The residue to notice on this target is a tyrosine, a broad aromatic face with a glutamate close by. The target is a glyoxalase from Actinomycetes, and the binder is a nanobody. Here are the two chains, each numbered straight along from its first residue.

Target sequence: MFKTVLTVVEDLAAAKAAWSAILGDPSTDSPYYVGWTDGDHEVGLTPVQDPADKGSVAYWHTSDIDAAMSGVVDAGGSRVKEPQDVGGGRLVAVVADPEGNRIGLIQDPA
Starting design: QVQLVETGGGLVQPGGSLRLSCTASGFTISSKVMTWYRQAPGKQRELVAVIFASGVPQNYTDSVRGRFTISRDNTKNMVYLQMNSLKPEDTAVYYCNVAGSNSWGQGTQVTVSS

Structure prediction before any mutation:
Amino acid sequence: MFKTVLTVVEDLAAAKAAWSAILGDPSTDSPYYVGWTDGDHEVGLTPVQDPADKGSVAYWHTSDIDAAMSGVVDAGGSRVKEPQDVGGGRLVAVVADPEGNRIGLIQDPA
Amino acid sequence: QVQLVETGGGLVQPGGSLRLSCTASGFTISSKVMTWYRQAPGKQRELVAVIFASGVPQNYTDSVRGRFTISRDNTKNMVYLQMNSLKPEDTAVYYCNVAGSNSWGQGTQVTVSS
């Protein structure tokens, strides 16, 4: 179901300080990524590269990424990022609801 | 024994392409943030690209954005760097690593020269 929350920020150090006040010390702490893991779930912070990516996206596992994306569009949403193989057959995509709130999707190979 | 072995380097002309591979042994990369670094002669090692354990996000240093693509295959315990539109300033030894680790492999030499 839920996999990860990625928060894309302009000021990584400030975001790290704020999230650490809640989550404690990061599991990974680098200039390009700060993250906390708990089992198979993680919270990540990363510097903005494309302004359109700024903000938080929760990523949800799906067994059929194309069907999930089509269902969101049928409900009045939109496709933000088409499915991309990030390696090993794992597909990642982003859709948005009718108000523009982004929803991340992850499909692992069968 | 924990190891990262980089392969795929070589000599290419400007504008050419190479695909680097990184094979991890002695541990699994599935929960790790993985990176590519490079080091040109006489310079400090610099971050090139990073990929999160889930595959998102992928971040790049400004000089390679749009030309390089990092990816991972957790089932094969491998990380890749596809390098397109190569420039002479990309000449370096390339290393993969676990984010935050001070343990480095031997790297793979990339030389872009006319």

That tyrosine is Y33, and the glutamate is E42. In the starting design, the nanobody's V33 in CDR1 and F52 in CDR2 both rest against the target's Y33. CDR2 does much of the remaining work: V56 and P57 cover greasy target residues, N59 hydrogen-bonds to T46 and to the backbone of Y32, and the backbone of S54 hydrogen-bonds to R90. Every structure and every outcome I describe is computed, not measured, and any of them may be wrong. Each variant is compared with the reference, the best design so far.

## V50D + A53N + S54Y + Q58N

This variant changes four CDR2 residues, and it is a poorer predicted binder, so the starting design stays the reference. In the reference, V50 brushes the target's Y32, A53 sits lightly by E42 and R90, the backbone of S54 bonds to R90, and the side chain of Q58 bonds to Q84. The model finds no trustworthy placement for the variant, so its new contacts can't be read. One plausible problem is D50, which puts a charge where a greasy side chain met an aromatic ring.

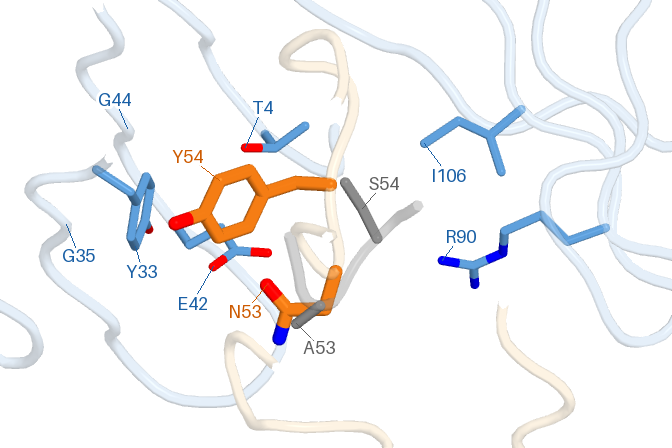
Close-up of S54Y and A53N laid onto the earlier design's pose, with the old side chains gray, the new ones orange and target residues including Y33, E42 and R90 blue. Here and below, any dashes link polar atoms that lie close in one sampled model; a bond that most other predictions lack is treated as absent in the text.

## S54F

Here a single mutation swaps the small serine at CDR2 position 54 for phenylalanine. Predicted binding is weaker, and the reference is unchanged. S54 reaches R90 through its backbone, which any residue could offer in principle, but the model no longer settles on a pose. The likely issue is size: a large aromatic ring has to go where a small side chain sat.

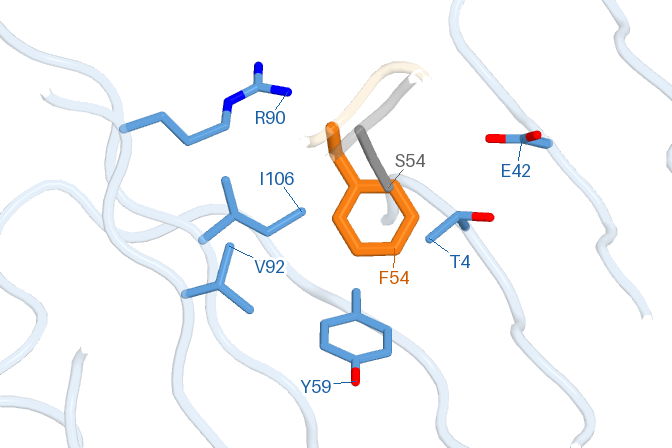
Close-up of S54F, with target residues including E42, R90 and I106.

## I51N + G55P

Two CDR2 residues change together, and the pair scores below the reference, which we keep. Both I51 and G55 lie at the edge of the contact with the target's V86, touching it only lightly. Again the variant has no reliable pose. N51 is polar where isoleucine was greasy, which may suit the neighborhood of V86 less well, but the two mutations can't be separated.

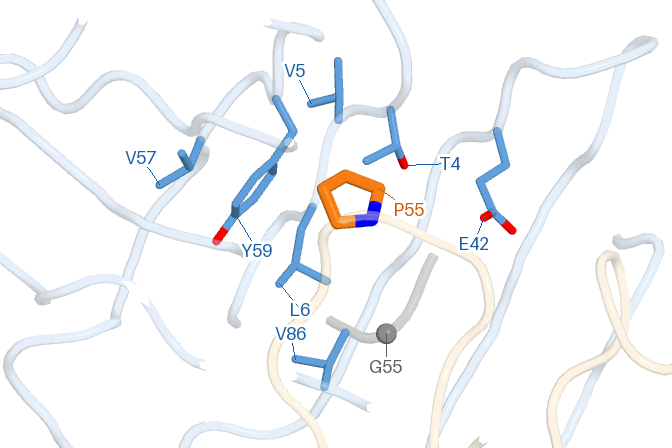
Close-up of G55P laid onto the earlier design's pose, with target residues including E42, Y59 and V86.

## I51R + N59W

The next variant puts arginine at 51 and tryptophan at 59, both in CDR2. It is a poorer predicted binder, and the reference stands. N59 has plenty to lose: its side chain bonds to T46 and to the backbone of Y32, and it also lies against Q49. Tryptophan can't easily replace an amide that makes two hydrogen bonds, which may be part of the trouble. The pose is uncertain, and R51 may share the blame.

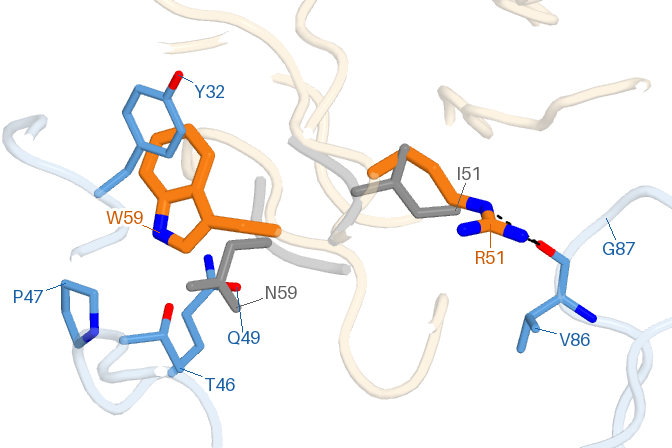
Close-up of N59W and I51R, with target residues including Y32, T46, Q49 and V86.

## F52E + P57L

Now CDR2 position 52 goes from phenylalanine to glutamate, and position 57 from proline to leucine. Predicted binding is stronger, and this variant becomes the reference. On paper E52 looks awkward: it still lies against Y33, and now touches L6, but its negative charge sits close to that of E42. L57 keeps the contacts P57 had with L6 and T46. Nearby, V56 adds contacts with L6 and I106, and that extra greasy contact may help. Some backbone hydrogen bonds from the framework, at Y60 and R72, disappear. We can't say which mutation earns the gain.

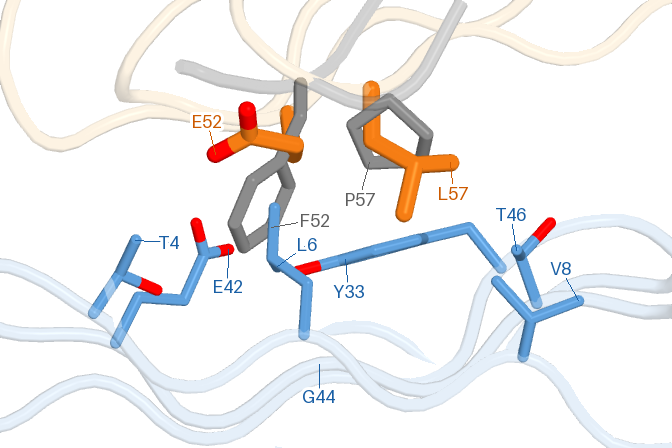
Close-up of F52E and P57L, with target residues including L6, Y33, E42 and T46.

## S31K + A53S + G55R + V56L

Four mutations go onto the new reference, one in CDR1 and three in CDR2. The combination is predicted to be damaging, so it is set aside. K31 finds no lasting partner, just like S31 before it, and S53 touches E42 as lightly as A53 did. L56 keeps all of V56's contacts and adds T4. R55 gains the most, lying on V86 and bonding through its side chain to the backbone of G87, but it also comes close to R90. Two positive charges side by side may cost more than those contacts return.

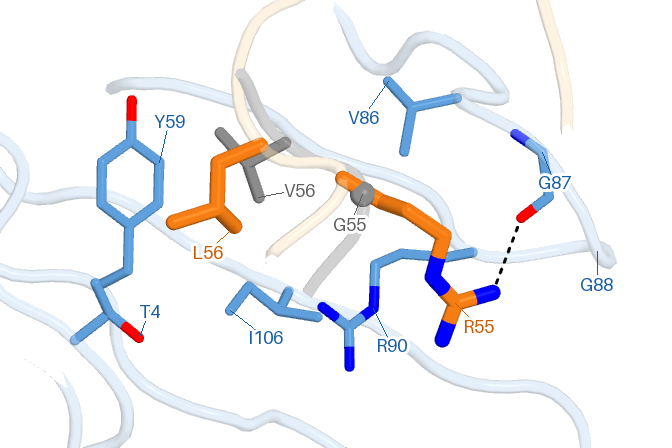
Close-up of V56L and G55R, with target residues including T4, V86, G87 and R90.

## L57A

This variant trims the leucine at 57 to alanine and changes nothing else. It is a better predicted binder, and it becomes the reference. L57 covered L6 and T46; A57 covers L6 and Y33. Around it, V56 picks up T4 but lets go of V92, N59 loses a hydrogen bond to Q49, and the backbone of R72 pairs with V86 once more. Since the mutation stands alone, the predicted gain belongs to it. A smaller side chain may simply let the loop settle better here.

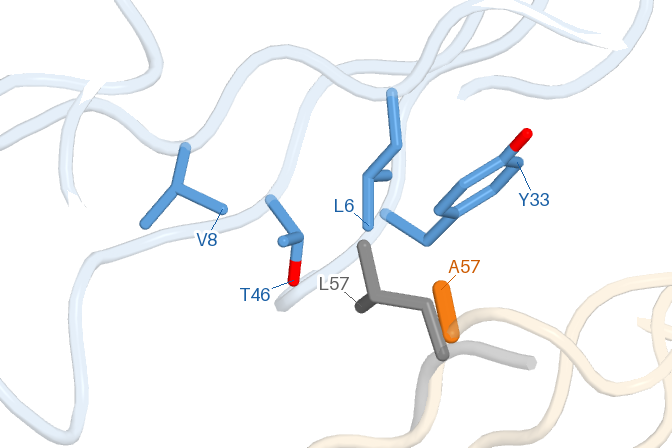
Close-up of L57A, with target residues L6, V8, Y33 and T46.

## V33T

In CDR1, valine 33 becomes threonine. The swap is tolerated, with predicted binding about the same, and the reference stays. V33 rests on the target's T28 and Y33, and T33 does too. The two side chains are close in size and shape, which probably explains why so little changes.

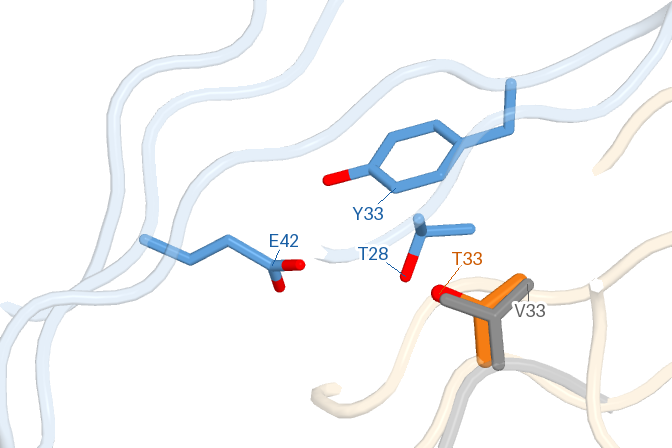
Close-up of V33T, with target residues T28, Y33 and E42.

## I51L + E52D + V56L + A99V

Three CDR2 mutations join one in CDR3, all of them modest in size. Together they score below the reference, which is kept. The contacts don't explain this well. D52 sits against Y33 and near E42 just as E52 did, L56 gains V92, and V99 lies more firmly on T28 and S30 than A99. On the other side, L51 loses its light touch on V86, and R72 loses its backbone pairing there. More contact, then, is no guarantee of a better prediction.

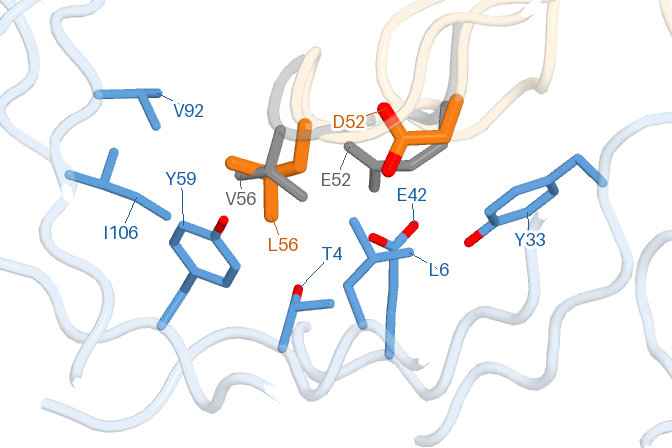
Close-up of V56L and E52D, with target residues including T4, Y33, E42 and V92.

## G100D

A CDR3 glycine with no steady partner on the target becomes aspartate. The change is predicted to be neutral, and the reference stays. D100 does find something to hold: its side chain bonds to the backbone of D29 and lies against that residue. Meanwhile A57 loses its contact with Y33. Bringing one acid up to another may offset the new bond.

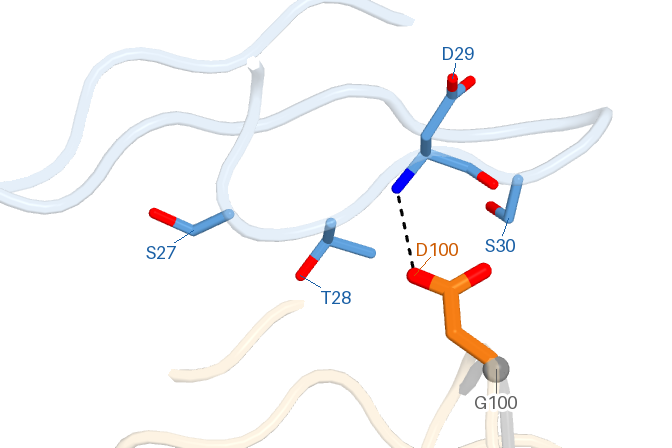
Close-up of G100D, with target residues S27, T28, D29 and S30.

## V56S

Valine 56, in the middle of CDR2, becomes serine. Predicted binding is weaker, and the reference holds. V56 touches T4, Y59 and I106; S56 keeps only Y59. With one mutation in play, the reading is fairly clean: a small polar side chain probably can't replace the greasy contact valine makes.

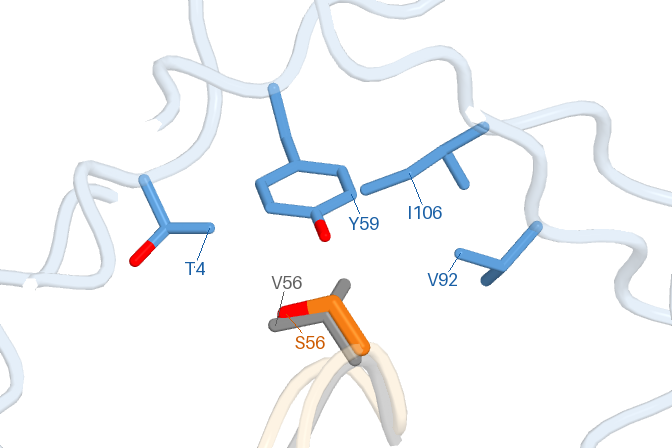
Close-up of V56S, with target residues T4, Y59, V92 and I106.

## E52K + S54Y

This variant reverses the charge at 52 and places tyrosine at 54. It is predicted to be strongly damaging, and it goes no further. That may surprise you, because K52 removes the clash of like charges with E42 and lies on both Y33 and T46. Y54 is busy too, covering K3, T4 and I106 and bonding through its side chain to the backbone of D40. But the backbone bond from 54 to R90 is gone. The bulk at 54 is a reasonable suspect, since phenylalanine alone also did poorly there.

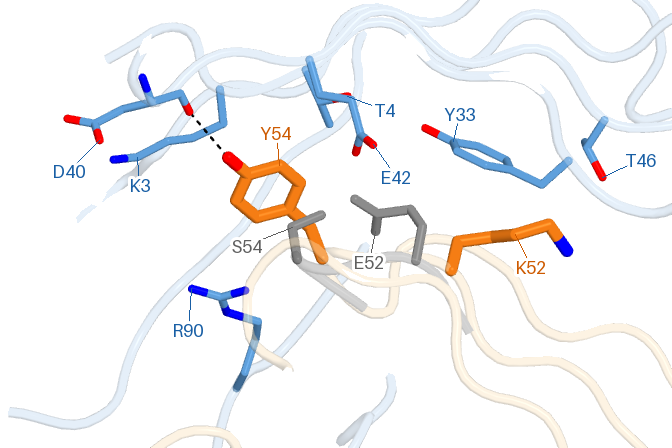
Close-up of S54Y and E52K, with target residues including Y33, D40, E42 and R90.

## S31K + E52S + G55A + G100D

Four mutations span all three CDRs. The combination is predicted to be advantageous, and it becomes the reference. K31 now forms a salt bridge with D40, A55 lies on V86, and D100 again bonds to the backbone of D29. S52 still touches Y33 but no longer carries a charge next to E42. That relief may be what lets residues 53 and 54 hydrogen-bond to E42, both through their backbones and S54 through its side chain as well. G100D was neutral alone, but the shares of the other three remain unresolved.

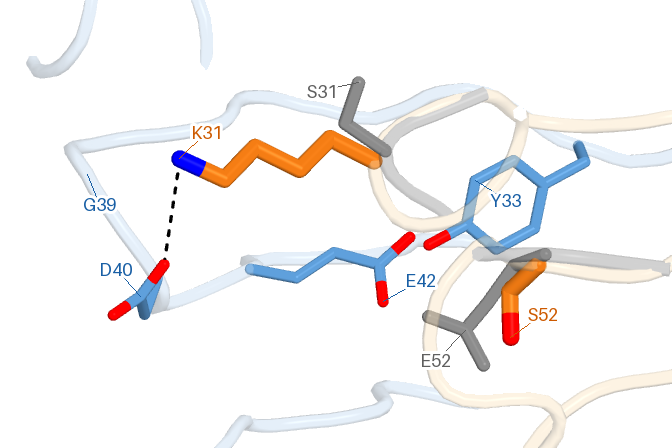
Close-up of E52S and S31K, with target residues Y33, G39, D40 and E42.

## A99R

In CDR3, the small alanine at 99 becomes arginine. The variant is a poorer predicted binder, and the reference remains. A99 only grazes T28 and S30. R99 lies on T28, but neighboring D100 loses its side-chain bond to the backbone of D29. The long arginine probably crowds this edge of the interface.

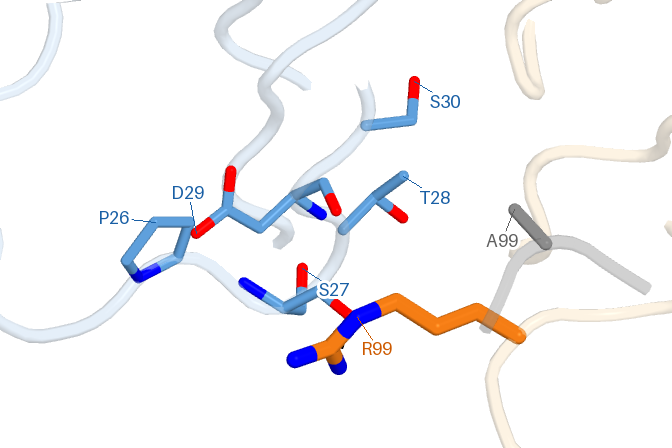
Close-up of A99R, with target residues including T28, D29 and S30.

## I51P + S54R + A99V + D100Q

Two CDR2 and two CDR3 residues change at once. Predicted binding is far weaker, and the reference is kept. The model can't place this variant reliably, so we know only what is at risk: the bonds from S54 to E42 and R90, and the one from D100 to D29. R54 would also bring a positive charge toward R90, a likely source of repulsion.

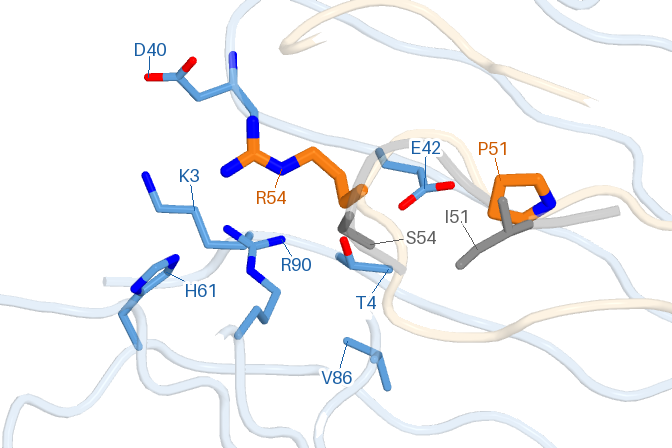
Close-up of S54R and I51P, with target residues including D40, E42, V86 and R90.

## K31E + A53D + A55I + N59V

This variant reverses the charge at 31 and alters three CDR2 positions. It scores far below the reference, which stays in place. E31 has no steady partner, D53 loses the backbone bond to E42, and I55 loses V86. V59 still covers its neighbors, but the side-chain bonds to T46 and to the backbone of P47 are gone. At 31, an acid facing D40 would turn attraction into repulsion, though four mutations share this result.

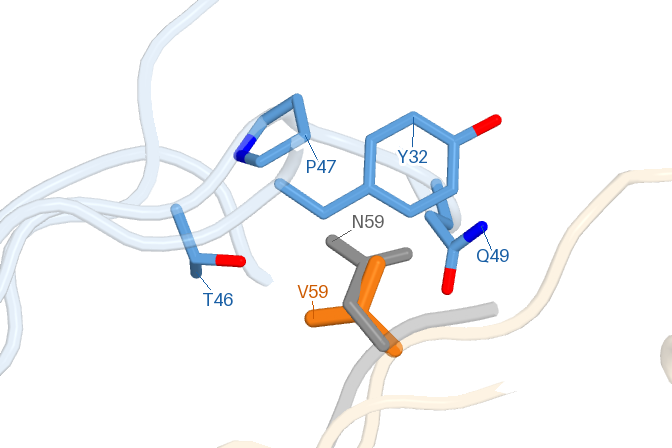
Close-up of N59V, with target residues Y32, T46, P47 and Q49.

## V33R

We return to CDR1, where valine 33 becomes arginine. The mutation is predicted to be severely damaging, and the reference stands. R33 still touches T28 and Y33, so the direct contacts look intact. What goes is next door: the backbone bonds from A53 and S54 to E42. Threonine was tolerated here, so the size or charge of arginine is the likely problem.

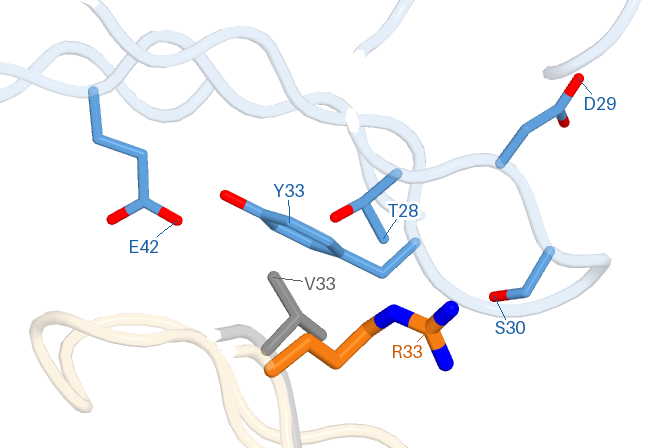
Close-up of V33R, with target residues including T28, Y33 and E42.

## The design we end with

The best design overall is the S31K + E52S + G55A + G100D variant, built on the earlier changes at 52 and 57. Against the starting design it carries S31K, F52S, G55A, P57A and G100D, and it is a far better predicted binder. The model has moderate confidence in its interface.

Final design: QVQLVETGGGLVQPGGSLRLSCTASGFTISKKVMTWYRQAPGKQRELVAVISASAVAQNYTDSVRGRFTISRDNTKNMVYLQMNSLKPEDTAVYYCNVADSNSWGQGTQVTVSS

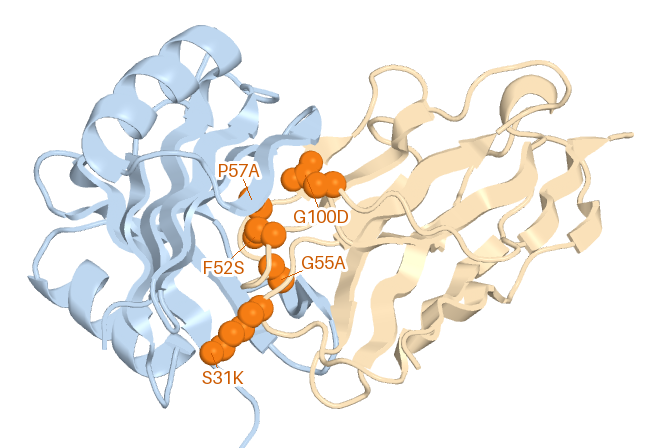
The whole final complex, with the target pale blue, the binder pale orange and the side chains that differ from the start shown as orange spheres.

## What this target wants from a binder

The predictions favor a CDR2 of mostly small side chains, with one greasy anchor. That anchor is V56, against T4, L6, Y59 and I106: serine alone weakens the prediction, while leucine appeared only in poorer combinations. At 57, alanine beats leucine in a clean comparison.

Near E42 and R90, keep 54 a serine. Phenylalanine fails there alone, and tyrosine and arginine appear only in losing combinations. At 52, serine sits in the best design, touching Y33 without adding charge beside E42, though its own share is untested. Alanine at 55 has the same standing, against V86, while arginine, proline and isoleucine all came in losing groups.

N59 is worth keeping for its side-chain hydrogen bonds, though both of its replacements were tested alongside other changes. In CDR1, position 33 wants something of valine's size facing T28 and Y33, and not arginine. Lysine at 31 can pair with D40, but it did so in only one of its two settings. In CDR3, keep 99 small rather than arginine, and treat aspartate at 100 as acceptable, not as a proven gain.

Above all, avoid bulk at 54 and arginine at 33 or 99, and don't judge a mutation by how much it touches.